A nanobody against an anti-sigma factor antagonist

The surface covered by the binder was a largely helical patch of an anti-sigma factor antagonist from Bacteria candidate phyla. Small and hydrophobic residues lay there alongside several charged side chains. The binder was a nanobody of 112 residues, numbered sequentially along its chain rather than by an antibody convention.

Target sequence: MKIETRVDETHRTVTCSLDGELDVHQVKGLKSTISETIHPGDWTYIIDLAKVGYLDSSGLGMLVYLRKEITRQGGRLQLLNVTESIRNVFSLTKLDEFFGLK

Starting nanobody: EVQLVESGGGLVQAGGSLRLSCVASGIIESDDFLAWYRQPPGNERDWVATIYTDKKNYADSVKGRFTVSRDNAKNTLYLQMNSLEPEDTATYYCWDYDNQIWGQGTLVTVSS

Predicted structure:
């Protein structure tokens, strides 16, 4: 699992690009790393899923936690480049509306 | 550390009802994202129902027959299962999205 983090202070945006699988083995470290980027205020956090080939209930749990924490701090979470297979996981659990997906 | 324990499973005839309980060792808050999943014999674990604040969602296969609820004072998540069918036979697990923790499961067997 690789994570690449970019911070744009001018636009108050943090982009986390994930490469690998979001499963029980990866989520603890990723949750910690991404949580450290959360600032108070109206920041936008983008999780780029273009290179994520697998997501299970643990991965969903990480995303739920992050969205709730970002919202509590005044920001917003956006998921980018959700592949068809990953979108099906959101649809099957009816979390697509929670994350603003279609 | 939160631990989840399911109970209430058993053998029931088709058309019958069961209520499952999931007791948490930690505090359940009103904004905790909690769910029930089930694993039919020889199959993968499938989503059944989710509760988040006052919002409830159900898999299409159980909608109208199952009701998820919680009692935050007792740190307990419930699943009321009515009009049970043999296809509902599975090990049922509670899941806490916030803490990413599964319970150990409770077996429900629905006989025809």

All structures and effects described here came from a predictive model, and no binding was measured. Each variant was built on, and compared with, the best design up to that point, called the reference.

In the starting complex, the nanobody's CDR3 lay along the target's helix from S57 to K68, with CDR1 near K68. CDR2 and the adjoining framework covered the target's stretch from L92 to F98.

1. The CDR1 replacements D31->Q and D32->Q were predicted to weaken binding. In the reference, D31 had packed against the target's K68 and held it by a salt bridge and a backbone hydrogen bond, while D32 only grazed it. The variant had no reliable pose. Removing negative charge beside a lysine was a plausible cause, although the two replacements could not be separated.

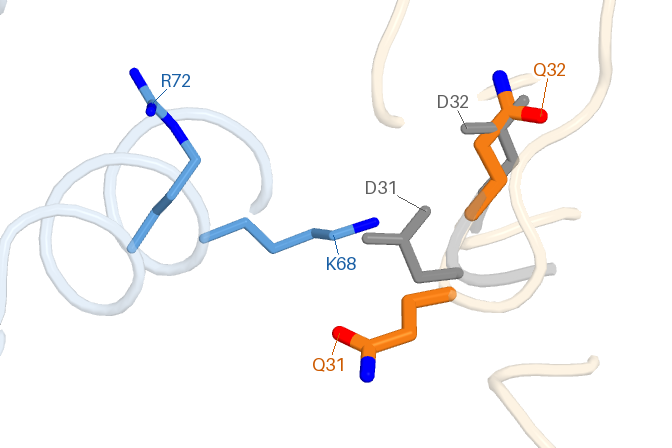
D31->Q and D32->Q near target K68 and R72, with old side chains in gray, new ones in orange and target residues in blue. Only one of the repeated predictions is pictured each time, with dashes for its possible hydrogen bonds; the discussion ignores those that don't recur across predictions.

2. With Y52->F in CDR2 and D98->F in CDR3, predicted affinity was lower. Y52 had rested against the target's K68 and F98, and D98 had formed a salt bridge with K68. The variant gave up a hydroxyl and exchanged a charge for a bulky ring, but its placement was too uncertain to show which mattered.

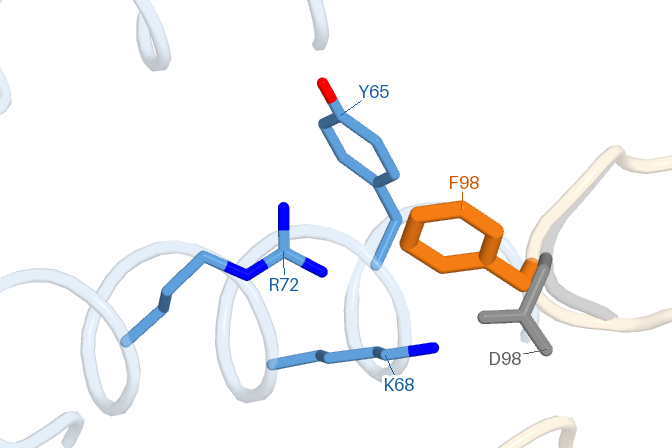
D98->F, with target Y65, K68 and R72.

3. Pairing Y52->F with the CDR3 replacement Y97->W produced a large predicted loss. Y97 had lain against the target's L60, G61, V64 and L95, a nonpolar site where glycine leaves room for a ring to approach the helix. Tryptophan may have been too large for it, though no dependable complex emerged and position 52 had also changed.

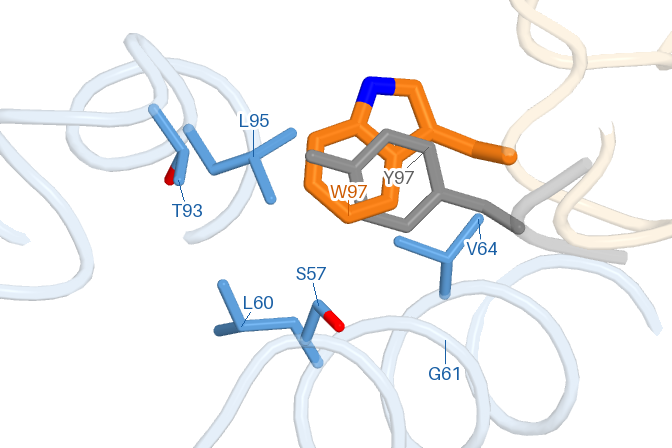
Y97->W, with target L60, G61, V64 and L95.

4. The single CDR3 replacement Q100->I was predicted to strengthen binding. Glutamine had packed only against the target's G61, whereas isoleucine also reached V27 and S58. A branched hydrocarbon probably covered this surface better than a polar amide, enough to outweigh the lapse of the contact between Y52 and the target's K68. This variant became the reference.

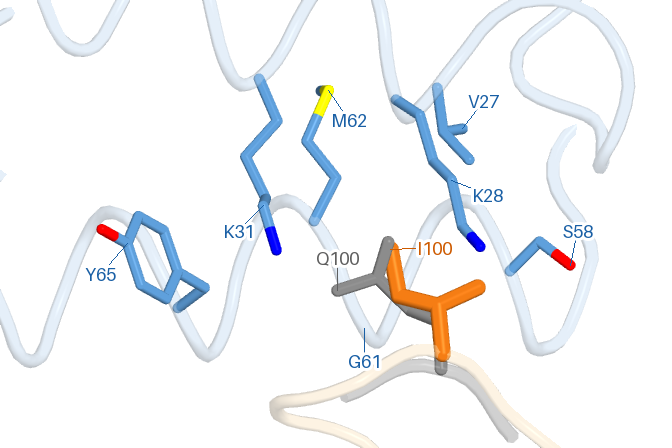
Q100->I, with target V27, S58, G61 and M62.

5. F33->Y in CDR1, together with Y97->H, was predicted to diminish binding sharply. F33 had packed against the target's V64, L95 and F98, adjoining the site occupied by Y97. Both replacements brought more polarity to this hydrophobic surface, which may explain the result, but the model could not place the variant with confidence.

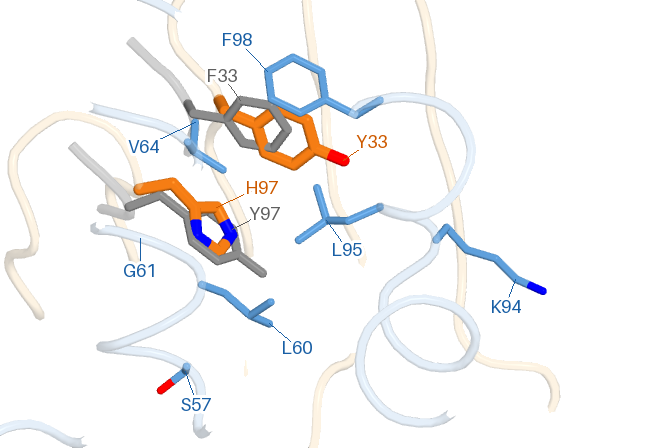
Y97->H and F33->Y, with target G61, V64, L95 and F98.

6. Predicted affinity was also lower when F33->Y was combined with D32->N. Y33 kept the contacts with the target's V64, L95 and F98, and N32 brushed K68 as the aspartate had. The binder even gained packing, from D98 to K68 and from I100 to M62. The contacts therefore did not explain the loss; the missing charge or a hydroxyl in nonpolar surroundings might have been responsible.

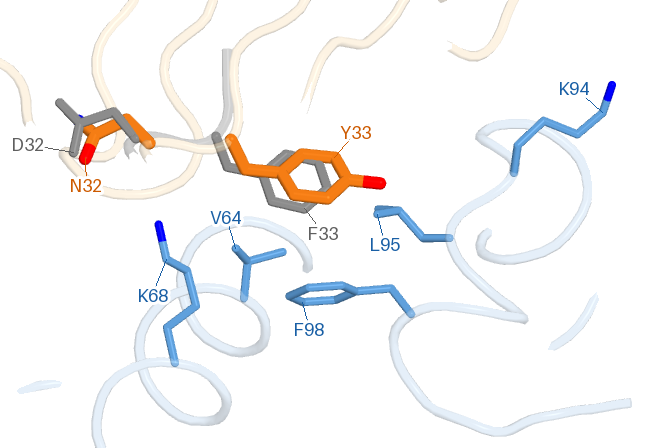
F33->Y and D32->N, with target V64, K68, L95 and F98.

7. The CDR3 replacements Y97->P and I100->V brought a steep predicted loss. Proline removed the ring that had spanned the target's L60, G61, V64 and L95, and valine shortened the side chain that had reached V27 and S58. No trustworthy pose remained, so reduced hydrophobic coverage and a constrained loop backbone were only possible explanations.

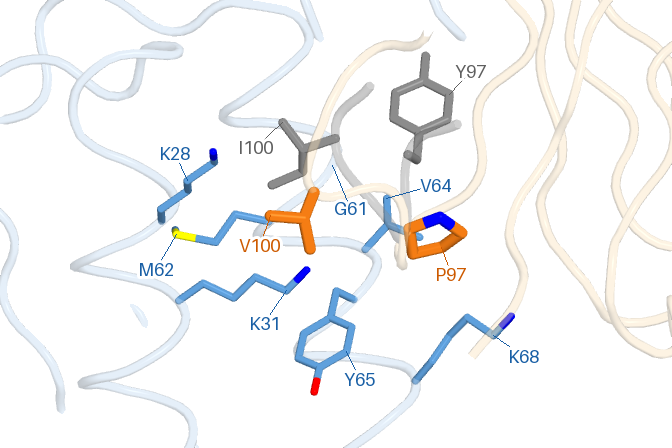
Y97->P and I100->V, with target G61, M62, V64 and Y65.

8. F33->P and D98->A together were predicted to boost binding. P33 retained the target's V64 and F98 but not L95. A98 gave up the salt bridge to K68 and sat lightly against G61, V64 and Y65.

The polar contacts shifted around them. The binder's D32 now paired with K68 and its K55 with E97, while I100 gained M62. Lost were the backbone hydrogen bonds from D31 to K68 and from Y58 to K94, along with the salt bridge from D60 to K94. The smaller side chains may have let the binder settle differently, though neither could be credited alone. Both were carried into the new reference.

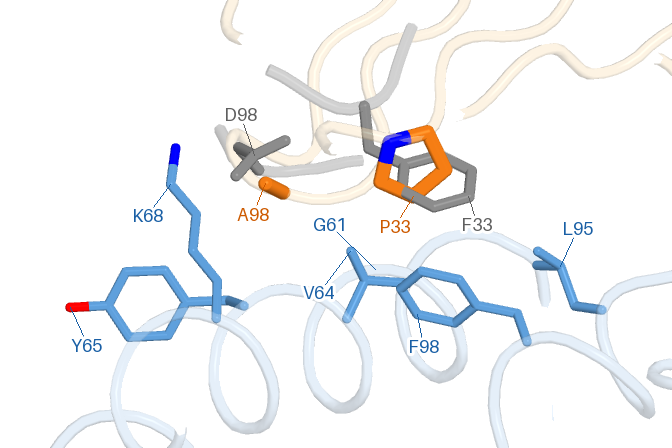
F33->P and D98->A, with target V64, Y65, K68 and F98.

9. The variant with N57->Y in CDR2 and A98->I had lower predicted affinity. Y57 packed on the target's K94, as asparagine had. I98 pressed against V64 and Y65 and made a backbone hydrogen bond with the target's K31. Salt bridges formed from the binder's D31 to K68 and D60 to K94, but P33 lost F98, I100 lost M62, and K55 parted from E97. Extra bulk at position 98 may have displaced its neighbors.

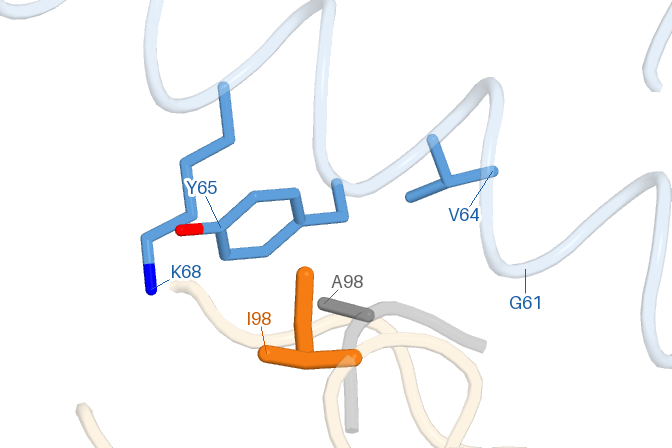
A98->I, with target G61, V64, Y65 and K68.

10. D32->W with Y97->Q was predicted to weaken binding greatly. The first replacement removed the aspartate that now packed and paired with the target's K68, and the second put a polar amide in place of the ring on L60, G61, V64 and L95. Either could have been costly, and the model found no convincing arrangement for the complex.

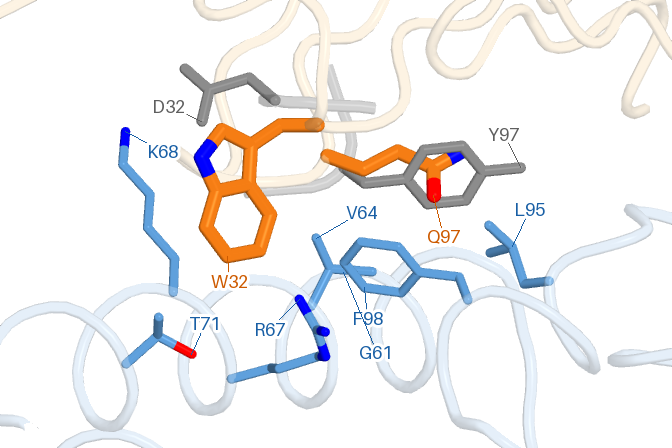
Y97->Q and D32->W, with target G61, V64, K68 and L95.

11. On its own, P33->E caused a large predicted loss. Glutamate still touched the target's V64 and F98, and the binder gained a salt bridge from D60 to K94 and packing from A98 to Y65. The likely cost lay in chemistry, since a carboxylate held against hydrophobic side chains gives up water without receiving a polar partner.

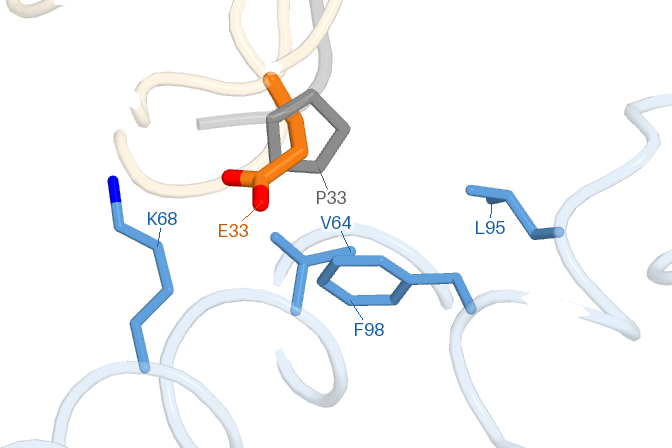
P33->E, with target V64, K68, L95 and F98.

12. Predicted affinity fell far below the reference with Y52->P and A98->V. Y52 had packed on the target's F98, whereas proline made no lasting contact. V98 met Y65 and formed a backbone hydrogen bond with K31. The binder's D31 and D60 gained salt bridges to K68 and K94, but packing was lost between P33 and F98, W47 and L92, and I100 and G61. As in variant 9, added salt bridges apparently failed to repay lost packing.

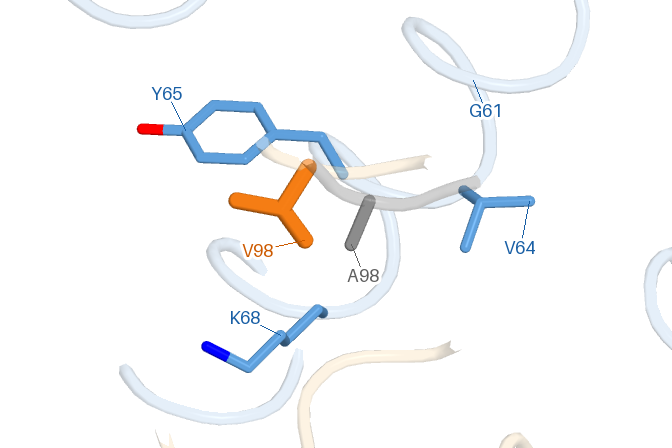
A98->V, with target G61, V64, Y65 and K68.

13. Y97->E and I100->L were predicted to diminish binding severely, and the pose became unreliable. Leucine altered the shape of the side chain lying on the target's S58, G61 and M62. Glutamate brought charge to the nonpolar site around L60, V64 and L95, chemically the harsher change, although its share was not isolated.

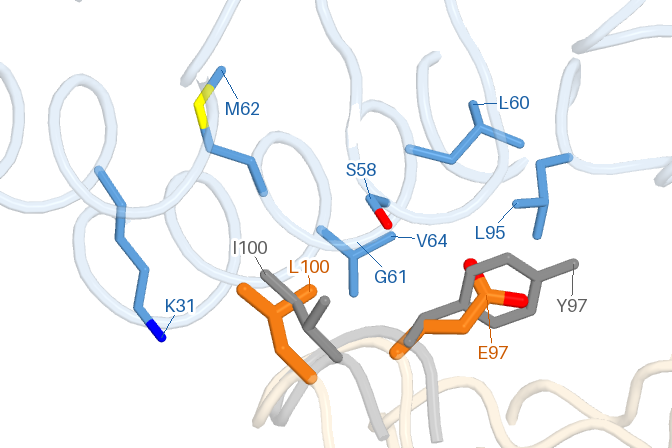
Y97->E and I100->L, with target S58, L60, G61, M62 and L95.

14. The CDR2 replacements Y52->F and N57->F gave a predicted gain. F52 kept the target's F98 and F57 kept K94, and both now packed against E97, whose salt bridge with the binder's K55 disappeared. P33 reached L95, and the binder's T50 formed a hydrogen bond to the backbone of T93. The rings probably suited the aliphatic stems of the charged side chains. Both were kept in the reference, and the result suggested that Y52->F need not have caused the losses in variants 2 and 3.

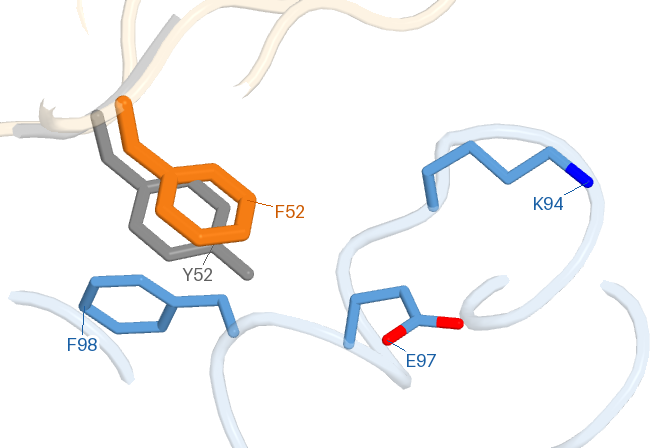
Y52->F, with target K94, E97 and F98.

15. With P33->L and F57->W, predicted affinity was higher. L33 packed on the target's V64 and F98, though not L95. W57 stayed on K94 and made a hydrogen bond to E97, which an indole NH can donate and a phenyl ring cannot. A98 gained packing on Y65, while the binder's E29 lost a salt bridge to K68, T50 its hydrogen bond to T93, and F52 its contact with E97. The new hydrogen bond may have helped, but the gain belonged to the pair, which entered the reference.

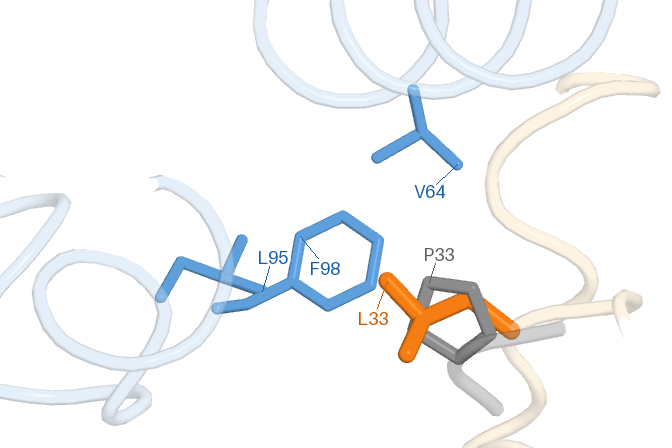
P33->L, with target V64, L95 and F98.

16. E29->D in CDR1, combined with Y97->F, was predicted to weaken binding. E29 had formed a salt bridge with the target's R72, which the shorter aspartate scarcely reached. F97 preserved the packing on L60, G61, V64 and L95. The broken salt bridge was the visible difference, but a role for the tyrosine hydroxyl could not be excluded.

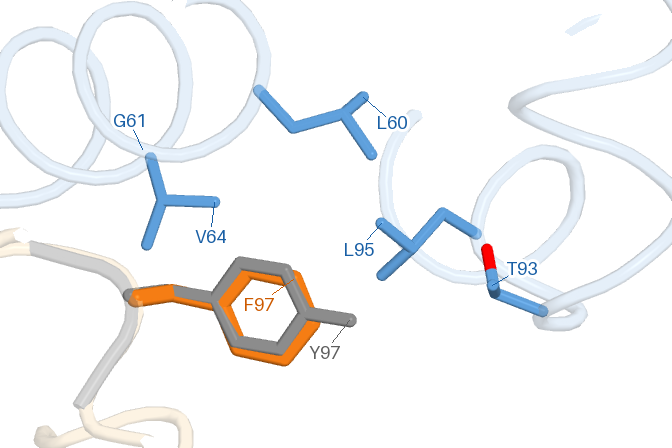
Y97->F, with target L60, G61, V64 and L95.

17. Y97->T alone led to a large predicted loss and left no credible pose. A short, polar threonine presumably could not cover the target's L60, G61, V64 and L95 as the ring had. With nothing else altered, this variant tied the loss directly to position 97.

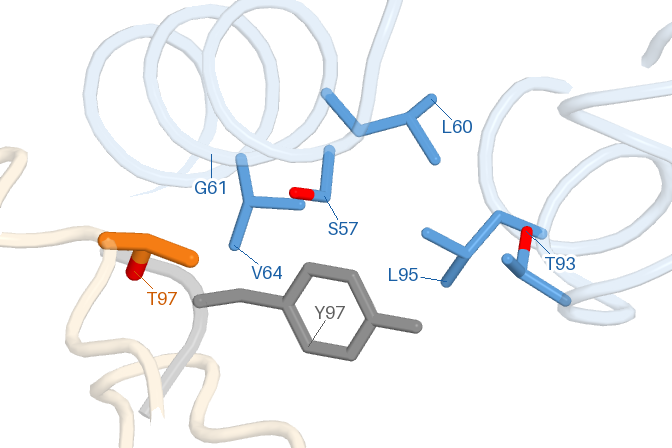
Y97->T, with target L60, G61, V64, T93 and L95.

The best design overall was variant 15, which carried F33->L, Y52->F, N57->W, D98->A and Q100->I. Its predicted affinity was much higher than that of the starting nanobody, and its interface was modelled with confidence.

Final nanobody: EVQLVESGGGLVQAGGSLRLSCVASGIIESDDLLAWYRQPPGNERDWVATIFTDKKWYADSVKGRFTVSRDNAKNTLYLQMNSLEPEDTATYYCWDYANIIWGQGTLVTVSS

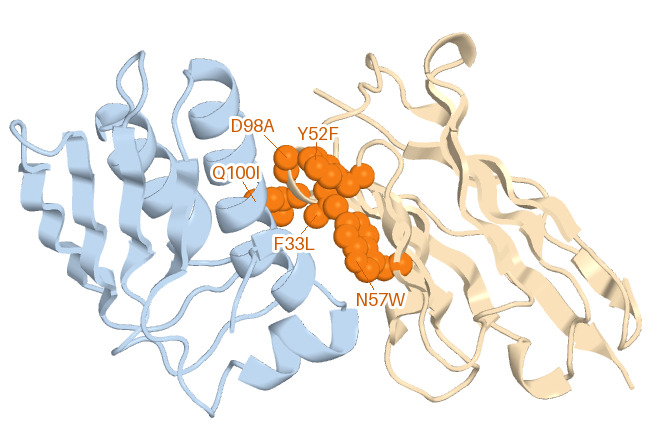
The whole final complex, with the target in pale blue, the binder in pale orange and side chains that differ from the start as orange spheres.

Against this target, the predictions favored a hydrophobic center with polar partners at its edges. The center called for tyrosine at binder position 97, over the target's L60, G61, V64 and L95; phenylalanine was the only replacement that kept a reliable pose. Beside it, the favored residues were a nonpolar one such as leucine at 33 for V64 and F98, a small alanine at 98 by Y65, and isoleucine at 100 over S58 and G61.

Aromatic side chains suited the other flank, with F52 on the target's F98 and W57 lying on K94 while bonding to E97. The binder's W47 and W95, never varied, covered L92 to K94 and S57, respectively. At the basic edge, the best design paired acidic E29 and D31 with the target's R72, and D32 with K68.

The predictions argued most clearly against a charge at binder position 33 and a small polar residue at 97. With less certainty, because the replacements came in pairs, they also disfavored bulk at 98, proline at 52, and shortening or neutralizing the CDR1 acids.